The site on this target, a viral A-type inclusion protein from a Saprospiraceae bacterium, poses a problem of mixed chemistry. Its mostly helical surface sets greasy methionines among acids, lysines and histidines, so an antibody Fv has to cover nonpolar side chains without stranding the polar ones beside them. All structures and changes in binding described here are computed, not measured.

Target: MRITLFLLISFFCSCNEKQKAAEPAQNPLYEEVMAIHDQVMPEMTTIHNLKKDLKALEKPETKDIILAQVKGLNDADEAMMTWMAAFKVPEDKTQEEAYLLLEKEKIKQVSDLMYASMESAKKMIDSLQIQNK

Starting Fv: VH: EVQLQESGPSLVKPSQTLSLTCSVTGDSISGFYWSWIRKFPGNKLEYMGYISYKGSTFYHPSLKSRISITRDTSKNQHYLQLSSVTTEDTATYYCANFLRDYWGEGTLVTVSA VL: DIVLTQSPATLSVTPGDSVSLSCRASQSVSRRLHWYQQKSHESPRLLIKYANELESGIPSRFSGSGSGTDFTLSINSVETEDFGMYFCQQYDVNLYTFGGGTKLEIK

A model of the two together, with the target as the first chain:
């Protein structure tokens, strides 16, 4: 009974240890910032492919408008990379919430820029493909 | 199809600078972001840093004083330099794209007297 | 830094067995965890992103699960080409770390 009870307690304690190991909760605001980042990061591949598609449609008469679109896509990607390089949650807990609220707005602006640049490029590609038949 | 290939010396002496080249085919390096990762003996992987299409870099803080990642868009290559190497820098070095879904074959660099 | 602990270090199995590989993080990483395979003399290959999203071109016998600190890579009916090293990797914006790996080998 004591050995059996000890084994049951050990098994029961293992379940509690898993629950406790998962208990260090992420700051909800940190997770909000990261959710925006995580949703948009795969779109860097989309941006890359859009740049390739634009360059494949380039002709002497469309060079400048294609270059402008490629620049817009590059600037959007660079905004994400700049944000990532600068992002560092302060060690001072009294400043953490204000920092994360600001960074949430910044990453939202990066997200908006990336989606706007992709939409603009997709419209340009559609227009150029119609002209090329 | 994107392909990456590392090249450079397989043996470097302590205190020297390790210099590696990543050659990219099937895509332009000016259109994306490119990373270096290394694998130590014992299978520990370490992310080293990346370079942007505009030449901006991010380096792992533990390497910041010794690492340089550069590029030459006319050759479609990017480069790793790691200064003041020790035997603890012995590793297989990989280049990869930023999202790490394309990796080079890796090159073993041994740091030994 | 966030430490990822993989277990077991080595797993010996017969082709056709189903297996589970564990990765535990020293603090919650939510779902920001990737799984890689590395066969002998090859580069790492991305298998699973975001804890459970199968990468394009990866066989459906691979699956991932978990969130927070406890993650599992499962292989249904191991095939001979599956033997090799498996690594988990967490990605925070300014902190990328890898687990020590699990070697999957033939029994």
């Amino acid at each position: 009974m004591r050995i059996t009870l000890f084994l049951l307690i050990s098994f029961f304690c293992s379940c509690n240890e898993k629950q406790k190991a998962a208990e260090p909760a992420q700051n909800p605001l940190y997770e909000e910032v990261m959710a925006i980042h995580d949703q948009v990061m795969p779109e860097m591949t989309t941006i890359h492919n859009l740049k390739k598609d634009l360059k494949a449609l380039e002709k002497p008469e469309t060079k400048d408008i294609i270059l402008a679109q490629v620049k817009g896509l590059n600037d959007a990607d660079e905004a994400m990379m700049t944000w990532m390089a600068a992002f560092k949650v302060p060690e001072d807990k009294t400043q953490e919430e204000a920092y994360l609220l600001l960074e949430k707005e910044k990453i939202k602006q990066v997200s908006d820029l990336m989606y706007a640049s992709m939409e603009s490029a997709k419209k340009m590609i559609d227009s150029l493909q119609i002209q090329n038949k | 199809e994107v392909q990456l290939q590392e090249s450079g010396p397989s043996l470097v002496k302590p205190s020297q600078t390790l210099s590696l080249t990543c050659s990219v085919t099937g895509d332009s390096i000016s259109g994306f972001y490119w990373s270096w990762i290394r694998k130590f003996p014992g299978n520990k992987l370490e992310y080293m840093g990346y370079i942007s299409y505009k030449g901006s870099t991010f380096y792992h803080p533990s390497l910041k004083s010794r690492i340089s990642i550069t590029r030459d868009t006319s050759k479609n290559q990017h480069y790793l330099q790691l200064s003041s190497v020790t035997t603890e820098d012995t590793a297989t070095y990989y280049c990869a794209n930023f999202l790490r879904d394309y990796w080079g074959e890796g090159t073993l660099v041994t740091v030994s007297a | 830094d966030i430490v990822l602990t993989q277990s077991p270090a080595t797993l010996s199995v017969t082709p056709g067995d189903s297996v589970s590989l564990s990765c535990r993080a020293s603090q919650s990483v939510s779902r920001r965890l990737h799984w890689y395979q590395q066969k002998s003399h090859e580069s790492p290959r991305l298998l699973i992103k975001y804890a459970n999203e199968l990468e394009s071109g990866i066989p459906s016998r691979f699956s991932g699960s978990g969130s927070g600190t406890d993650f599992t890579l499962s292989i249904n009916s191991v095939e001979t080409e599956d033997f090799g090293m498996y690594f988990c990797q967490q990605y925070d914006v300014n902190l990328y770390t890898f687990g020590g790996g699990t070697k999957l080998e033939i029994k």

Numbering runs sequentially along each chain. Binder residues are marked HC (heavy chain) or LC (light chain), and unmarked residues belong to the target.

At the start, HC Phe98 lies against Met41, Met44, Met81 and Met84, while LC Val93 meets Met34, His37, Trp83, Met84 and Phe87. LC Arg32 forms salt bridges with Glu31 and Asp38. CDR-H1 reaches His48 and Lys51, and CDR-H2 reaches Asn74, Glu78 and Met81. Each mutant is compared with the parent sequence, the best design up to that point.

## Mutant 1

HC Gly26Asp, in CDR-H1, ranks higher than the starting design and is carried forward. Neither residue makes a lasting contact with the target, though the pose shifts. Aspartate adds charge and restricts a flexible backbone, so the effect may be indirect; the contacts do not explain it.

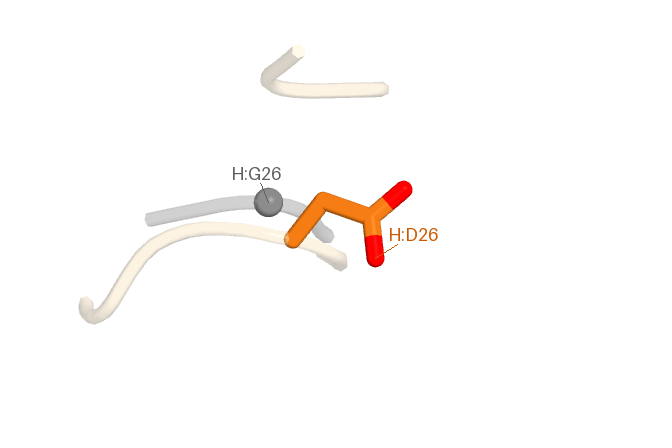
HC Gly26Asp, with no target residue near enough to draw; in the close-ups, old side chains are gray, new ones orange and target residues blue. Here and below, any dashes link polar atoms that lie close in one sampled model; the text follows the consensus of the predictions, so the two can differ.

## Mutant 2

HC Tyr50Phe, in CDR-H2, scores below the parent sequence and is dropped. Both rings rest on Met81, and the pose moves. Only the hydroxyl is removed, which suggests that a polar tip is useful here, although no hydrogen bond from it is seen in this parent.

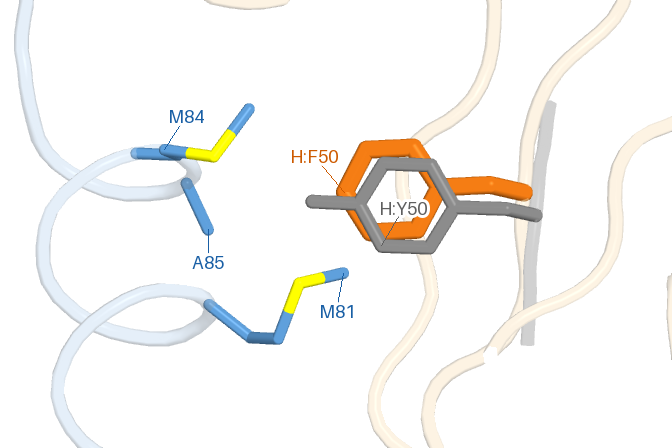
HC Tyr50Phe beside Met81, Met84 and Ala85.

## Mutant 3

HC Phe32Ile, in CDR-H1, is predicted to be very damaging and is not kept. The phenylalanine lies against Met44 and His48, whereas the mutant cannot be placed reliably on the target. A β-branched side chain may fit poorly where the flat ring sits, but there are no trustworthy new contacts to check this against.

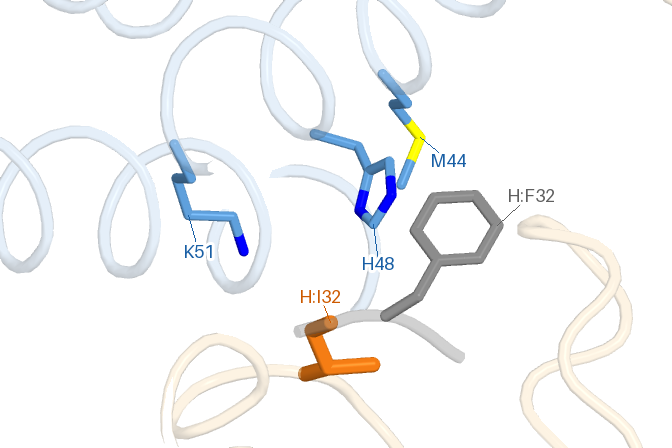
HC Phe32Ile with Met44, His48 and Lys51.

## Mutant 4

HC Arg100Met, in CDR-H3, comes out ahead in the prediction and joins the parent sequence. Neither side chain holds a steady contact with the target. The pose adjusts, and HC Phe32 now also touches Thr45. Removing the charge may help the loop settle, but any such benefit is indirect.

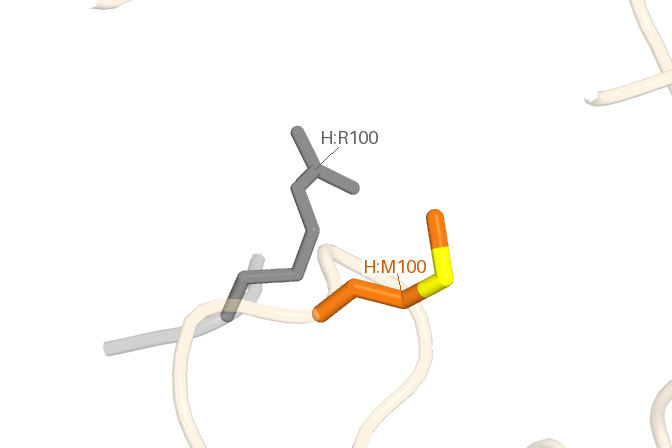
HC Arg100Met, with no target residue within drawing range.

## Mutant 5

HC Phe32Met, LC Arg32Gly and LC Tyr91Arg together rank far lower, and the parent stands. The Fv adopts a different pose, with HC position 32 detached from Met44, Thr45 and His48. Glycine in CDR-L1 gives up the salt bridges to Glu31 and Asp38, along with packing on Met34. In CDR-L3, LC Tyr91 lies against His37 and hydrogen-bonds to Asp38, while its replacement only grazes Met41. Abandoning the acidic patch is a plausible cost, but the substitutions cannot be judged separately.

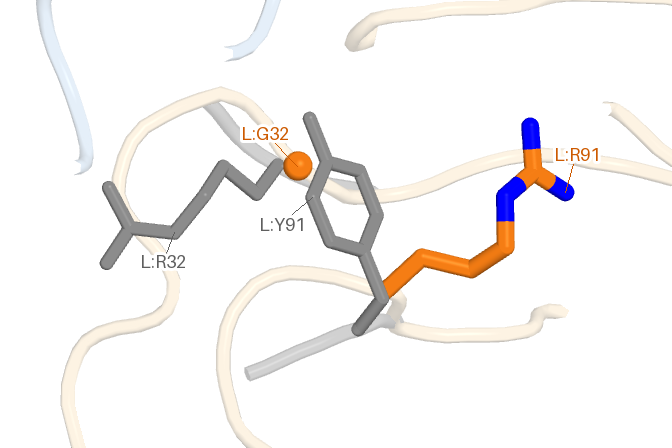
LC Arg32Gly and LC Tyr91Arg, with the old binder laid onto the new pose and no target residue close enough to draw.

## Mutant 6

The combination of HC Tyr50Asn, HC Tyr53Leu and LC Val93Thr is predicted to be strongly harmful and is discarded. HC Asn50 scarcely reaches Met81. In CDR-H2, leucine loses the tyrosine's hydrogen bonds to Asn74 and Asp77, though it still touches Asn74 and its backbone bonds to Glu78. In CDR-L3, threonine keeps the valine's neighbors, Met34, Met84 and Phe87, and adds Trp83, placing a hydroxyl in nonpolar surroundings.

The shifted pose gains contacts at Glu78 but separates HC Asp27 from His48 and Lys52. Any of these changes could contribute.

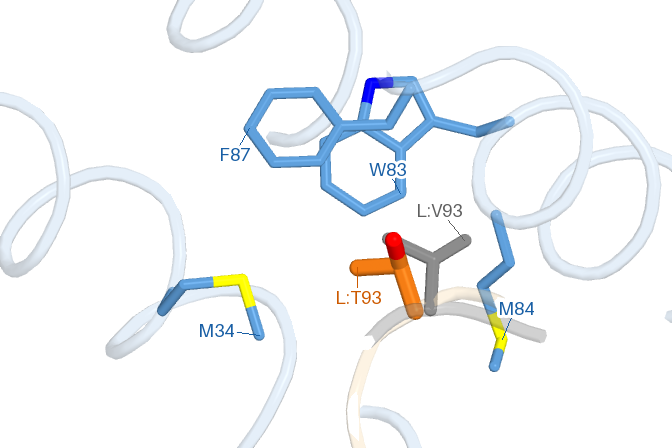
LC Val93Thr among Met34, Trp83, Met84 and Phe87.

## Mutant 7

LC Val93Thr alone also scores far below the parent, which is retained. Valine nestles against Met34, Met84 and Phe87; with threonine, no dependable pose emerges. The two are nearly the same shape, so the likely problem is the cost of burying a hydroxyl in this greasy patch. This substitution could account for much of the loss in mutant 6.

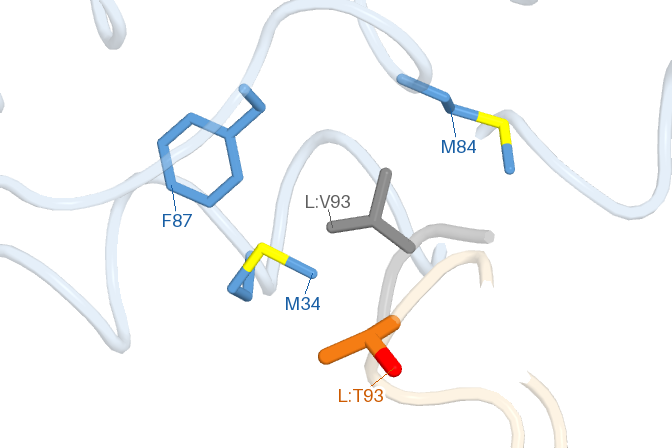
LC Val93Thr next to Met34, Met84 and Phe87.

## Mutant 8

With HC Tyr53Leu, LC Ser30Gly and LC Asp92Met, the design comes out behind in the prediction and is set aside. Leucine again trades hydrogen bonds to Asn74 and Asp77 for a backbone bond to Glu78. LC Gly30 loses the serine's faint touch on Glu31, and LC Met92 leans on Tyr30 where aspartate makes a hydrogen bond. As the pose moves, HC Asp27 leaves His48 and HC Gly31 leaves Lys51. The lost polar pairings probably outweigh the gains, though no single cause is isolated.

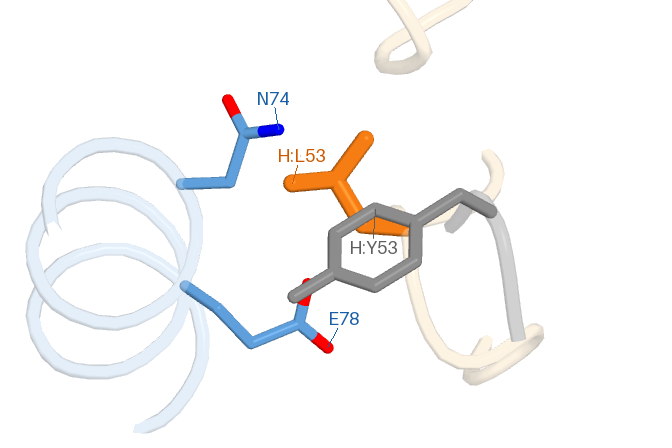
HC Tyr53Leu near Asn74 and Glu78, with the old binder laid onto the new pose.

## Mutant 9

HC Tyr33Pro, HC Lys54Glu and LC Asn94Leu are jointly predicted to be advantageous, and all are carried forward. Proline in CDR-H1 keeps the packing on Met44 and Met81 but loses the tyrosine's hold on Asp77. Glutamate in CDR-H2 gives up a salt bridge to Glu78 and sits near Asp75, which looks unfavorable in itself. Leucine in CDR-L3 lies on Met84, a good nonpolar match, without the asparagine's bond to that residue's backbone.

In the new pose, HC Tyr50 hydrogen-bonds to the Met81 backbone, and HC Ser52 bonds to Glu78 and touches Met81. HC Asp27 and HC Gly31 lose His48. Closer seating around Met81 may pay for the losses, but the credit belongs to the set.

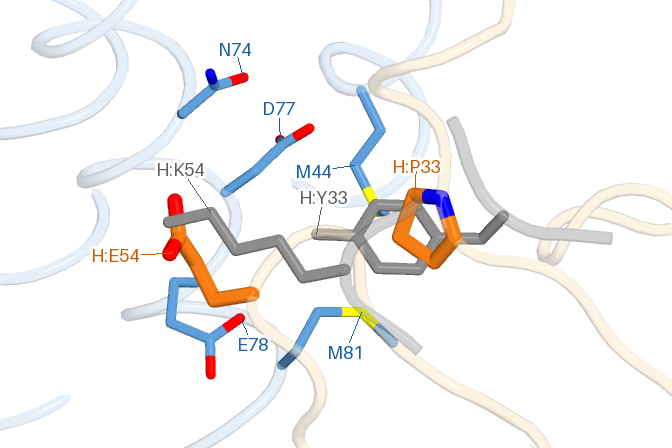
HC Tyr33Pro and HC Lys54Glu with Met44, Asn74, Asp77, Glu78 and Met81.

## Mutant 10

HC Phe32His, HC Ser52Phe and LC Tyr91Phe rank far lower as a group and are not adopted. Histidine keeps His48 but loses Met44. HC Phe52 presses against Asp77, Glu78 and Met81, replacing the serine's hydrogen bond to Glu78, and LC Phe91 loses hold of His37 and Met41. The hydrogen bonds from HC Tyr50, HC Ser56 and HC Gly31 also disappear. A bulky nonpolar ring against acids is a reasonable suspect.

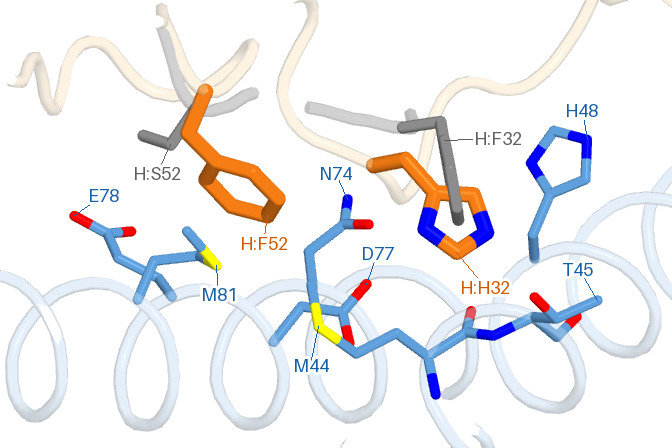
HC Phe32His and HC Ser52Phe with target residues including Met44, His48, Asp77, Glu78 and Met81.

## Mutant 11

A mutant carrying HC Phe98Asn, LC Val29Ile and LC Tyr91Trp falls far behind in the prediction, leaving the parent unchanged. In CDR-H3, phenylalanine spans Met41, Met44, Met81 and Met84, whereas asparagine reaches only Met81. LC Ile29 loses a marginal contact with Gln26, and LC Trp91 keeps His37 and Met41. CDR-H2 gains some hydrogen bonds, but HC Pro33 and HC Leu99 come away from their methionines. Uncovering this cluster is the likeliest cause, although it is not tested alone.

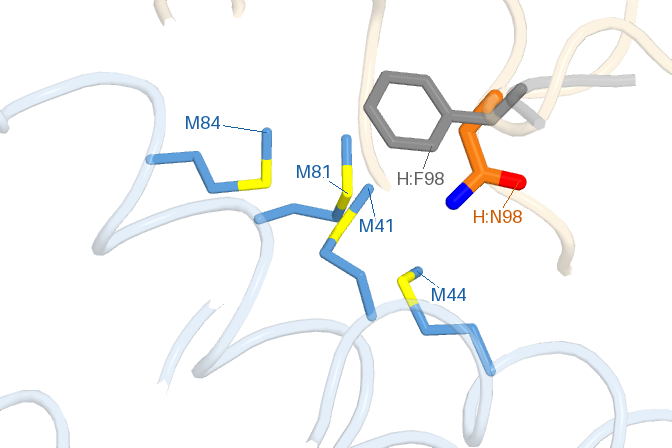
HC Phe98Asn facing Met41, Met44, Met81 and Met84.

## Mutant 12

HC Tyr53Phe is predicted to be tolerated, ranking about level with the parent, which stays in place. Either ring lies against Asn74. The tyrosine makes no hydrogen bond to the target in this parent, which may be why its hydroxyl is dispensable.

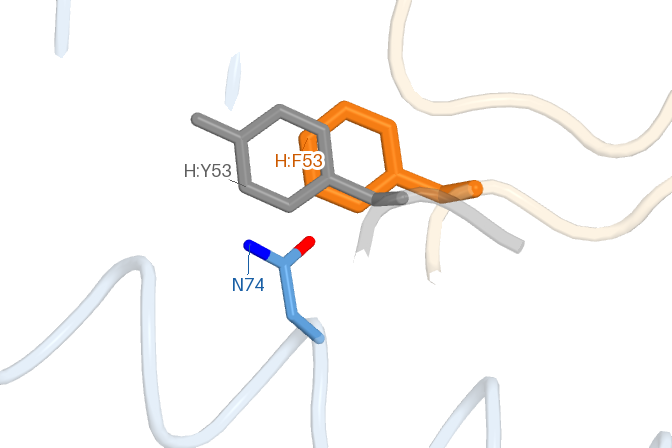
HC Tyr53Phe beside Asn74.

## Mutant 13

LC Tyr91Phe is predicted to be harmless but brings no gain, so tyrosine stays. The packing on His37 and Met41 fades, as does the hydrogen bond from LC Tyr50 to Asp38, while HC Glu54 moves away from Asp75. These changes may be minor or may cancel. The result points to the HC substitutions as the trouble in mutant 10.

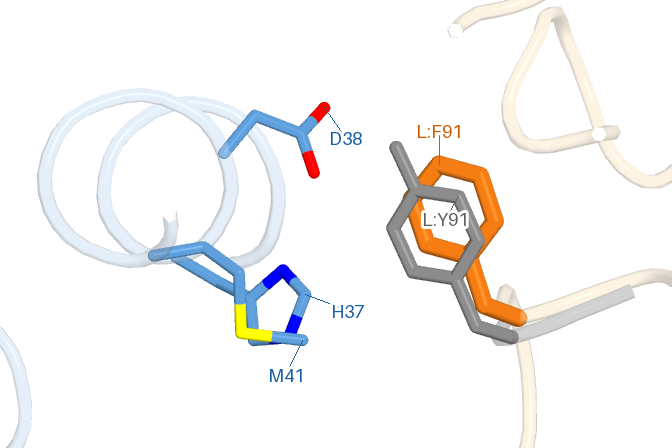
LC Tyr91Phe with His37, Asp38 and Met41.

## Mutant 14

Together, HC Gly31Trp, HC Phe32Gly and HC Tyr53Ser score above the parent and are carried forward. Tryptophan keeps the backbone bond to Lys51, adds one to His48, and spreads over His48, Lys51, Lys52 and Lys55. A broad aromatic face suits both histidine and the long hydrocarbon stems of lysine. HC Gly32 gives up the packing on Met44 and only brushes His48, Lys51 and Asp77. HC Ser53 exchanges ring contact with Asn74 for a hydrogen bond to Asp77.

The pose shifts, bringing HC Asp27 and HC Trp34 onto His48 and easing HC Glu54 away from Asp75, although HC Phe98 loses Met44. Glycine may make room for this arrangement, but the gain cannot be divided among the substitutions.

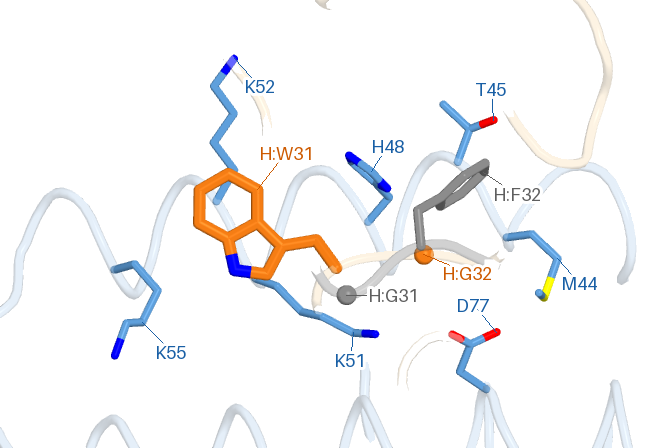
HC Gly31Trp and HC Phe32Gly with target residues including Met44, His48, Lys51, Lys52 and Lys55.

## Mutant 15

HC Gly32Leu is predicted to be highly damaging, and glycine is retained. Leucine packs against His48, which glycine only brushes, but HC Asp27 loses that histidine and HC Trp31 loses its backbone bond to it. HC Glu54 again approaches Asp75. New contacts with Val70 and Met81 do not compensate. With HC Trp31 present, added bulk here seems to displace the loop.

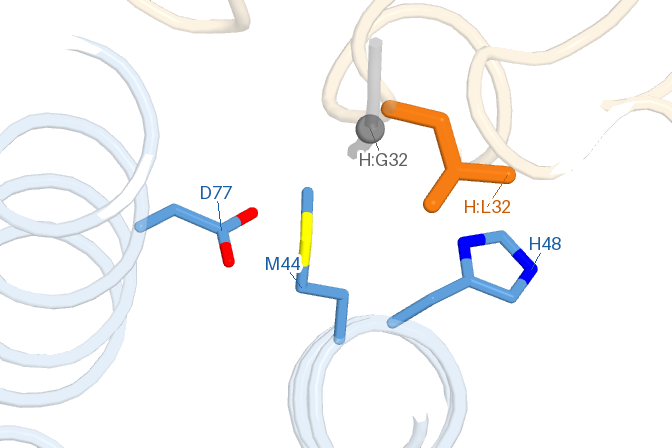
HC Gly32Leu near Met44, His48 and Asp77.

## The resulting design

Mutant 14 is the best design overall, ranking far higher than the start with a confidently predicted interface. It carries HC Gly26Asp, Gly31Trp, Phe32Gly, Tyr33Pro, Tyr53Ser, Lys54Glu and Arg100Met, plus LC Asn94Leu.

Final Fv: VH: EVQLQESGPSLVKPSQTLSLTCSVTDDSISWGPWSWIRKFPGNKLEYMGYISSEGSTFYHPSLKSRISITRDTSKNQHYLQLSSVTTEDTATYYCANFLMDYWGEGTLVTVSA VL: DIVLTQSPATLSVTPGDSVSLSCRASQSVSRRLHWYQQKSHESPRLLIKYANELESGIPSRFSGSGSGTDFTLSINSVETEDFGMYFCQQYDVLLYTFGGGTKLEIK

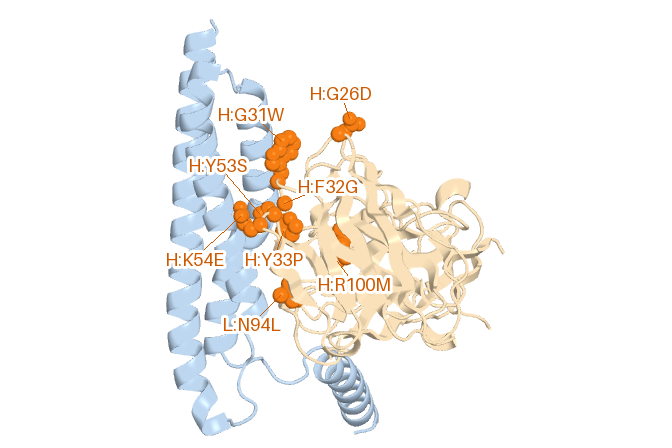
The final complex, with the target in pale blue, the binder in pale orange and side chains that differ from the start as orange spheres.

## What this target wants

The predictions favor nonpolar cover for the methionines: an aromatic ring at HC 98, valine at LC 93 against Met34, Met84 and Phe87, and HC Pro33 and LC Leu94 alongside. At HC 50, tyrosine is preferred over phenylalanine for meeting Met81.

Around this core, the favored design pairs LC Arg32 with Glu31 and Asp38, LC Asp92 with Tyr30, and serines at HC 52, 53 and 56 with Asp77 and Glu78. HC Trp31, next to HC Gly32, covers His48 and the nearby lysines, supported by HC Asp27. Most of these preferences rest on grouped substitutions or retained contacts. HC Asp26 and HC Met100 are each predicted to help without steady contact.

The clearest things to avoid are a hydroxyl at LC 93, isoleucine in place of HC Phe32, and leucine at HC 32 beside Trp31. With less certainty, the predictions also disfavor a small polar residue at HC 98, a bulky ring at HC 52, and removal of LC Arg32.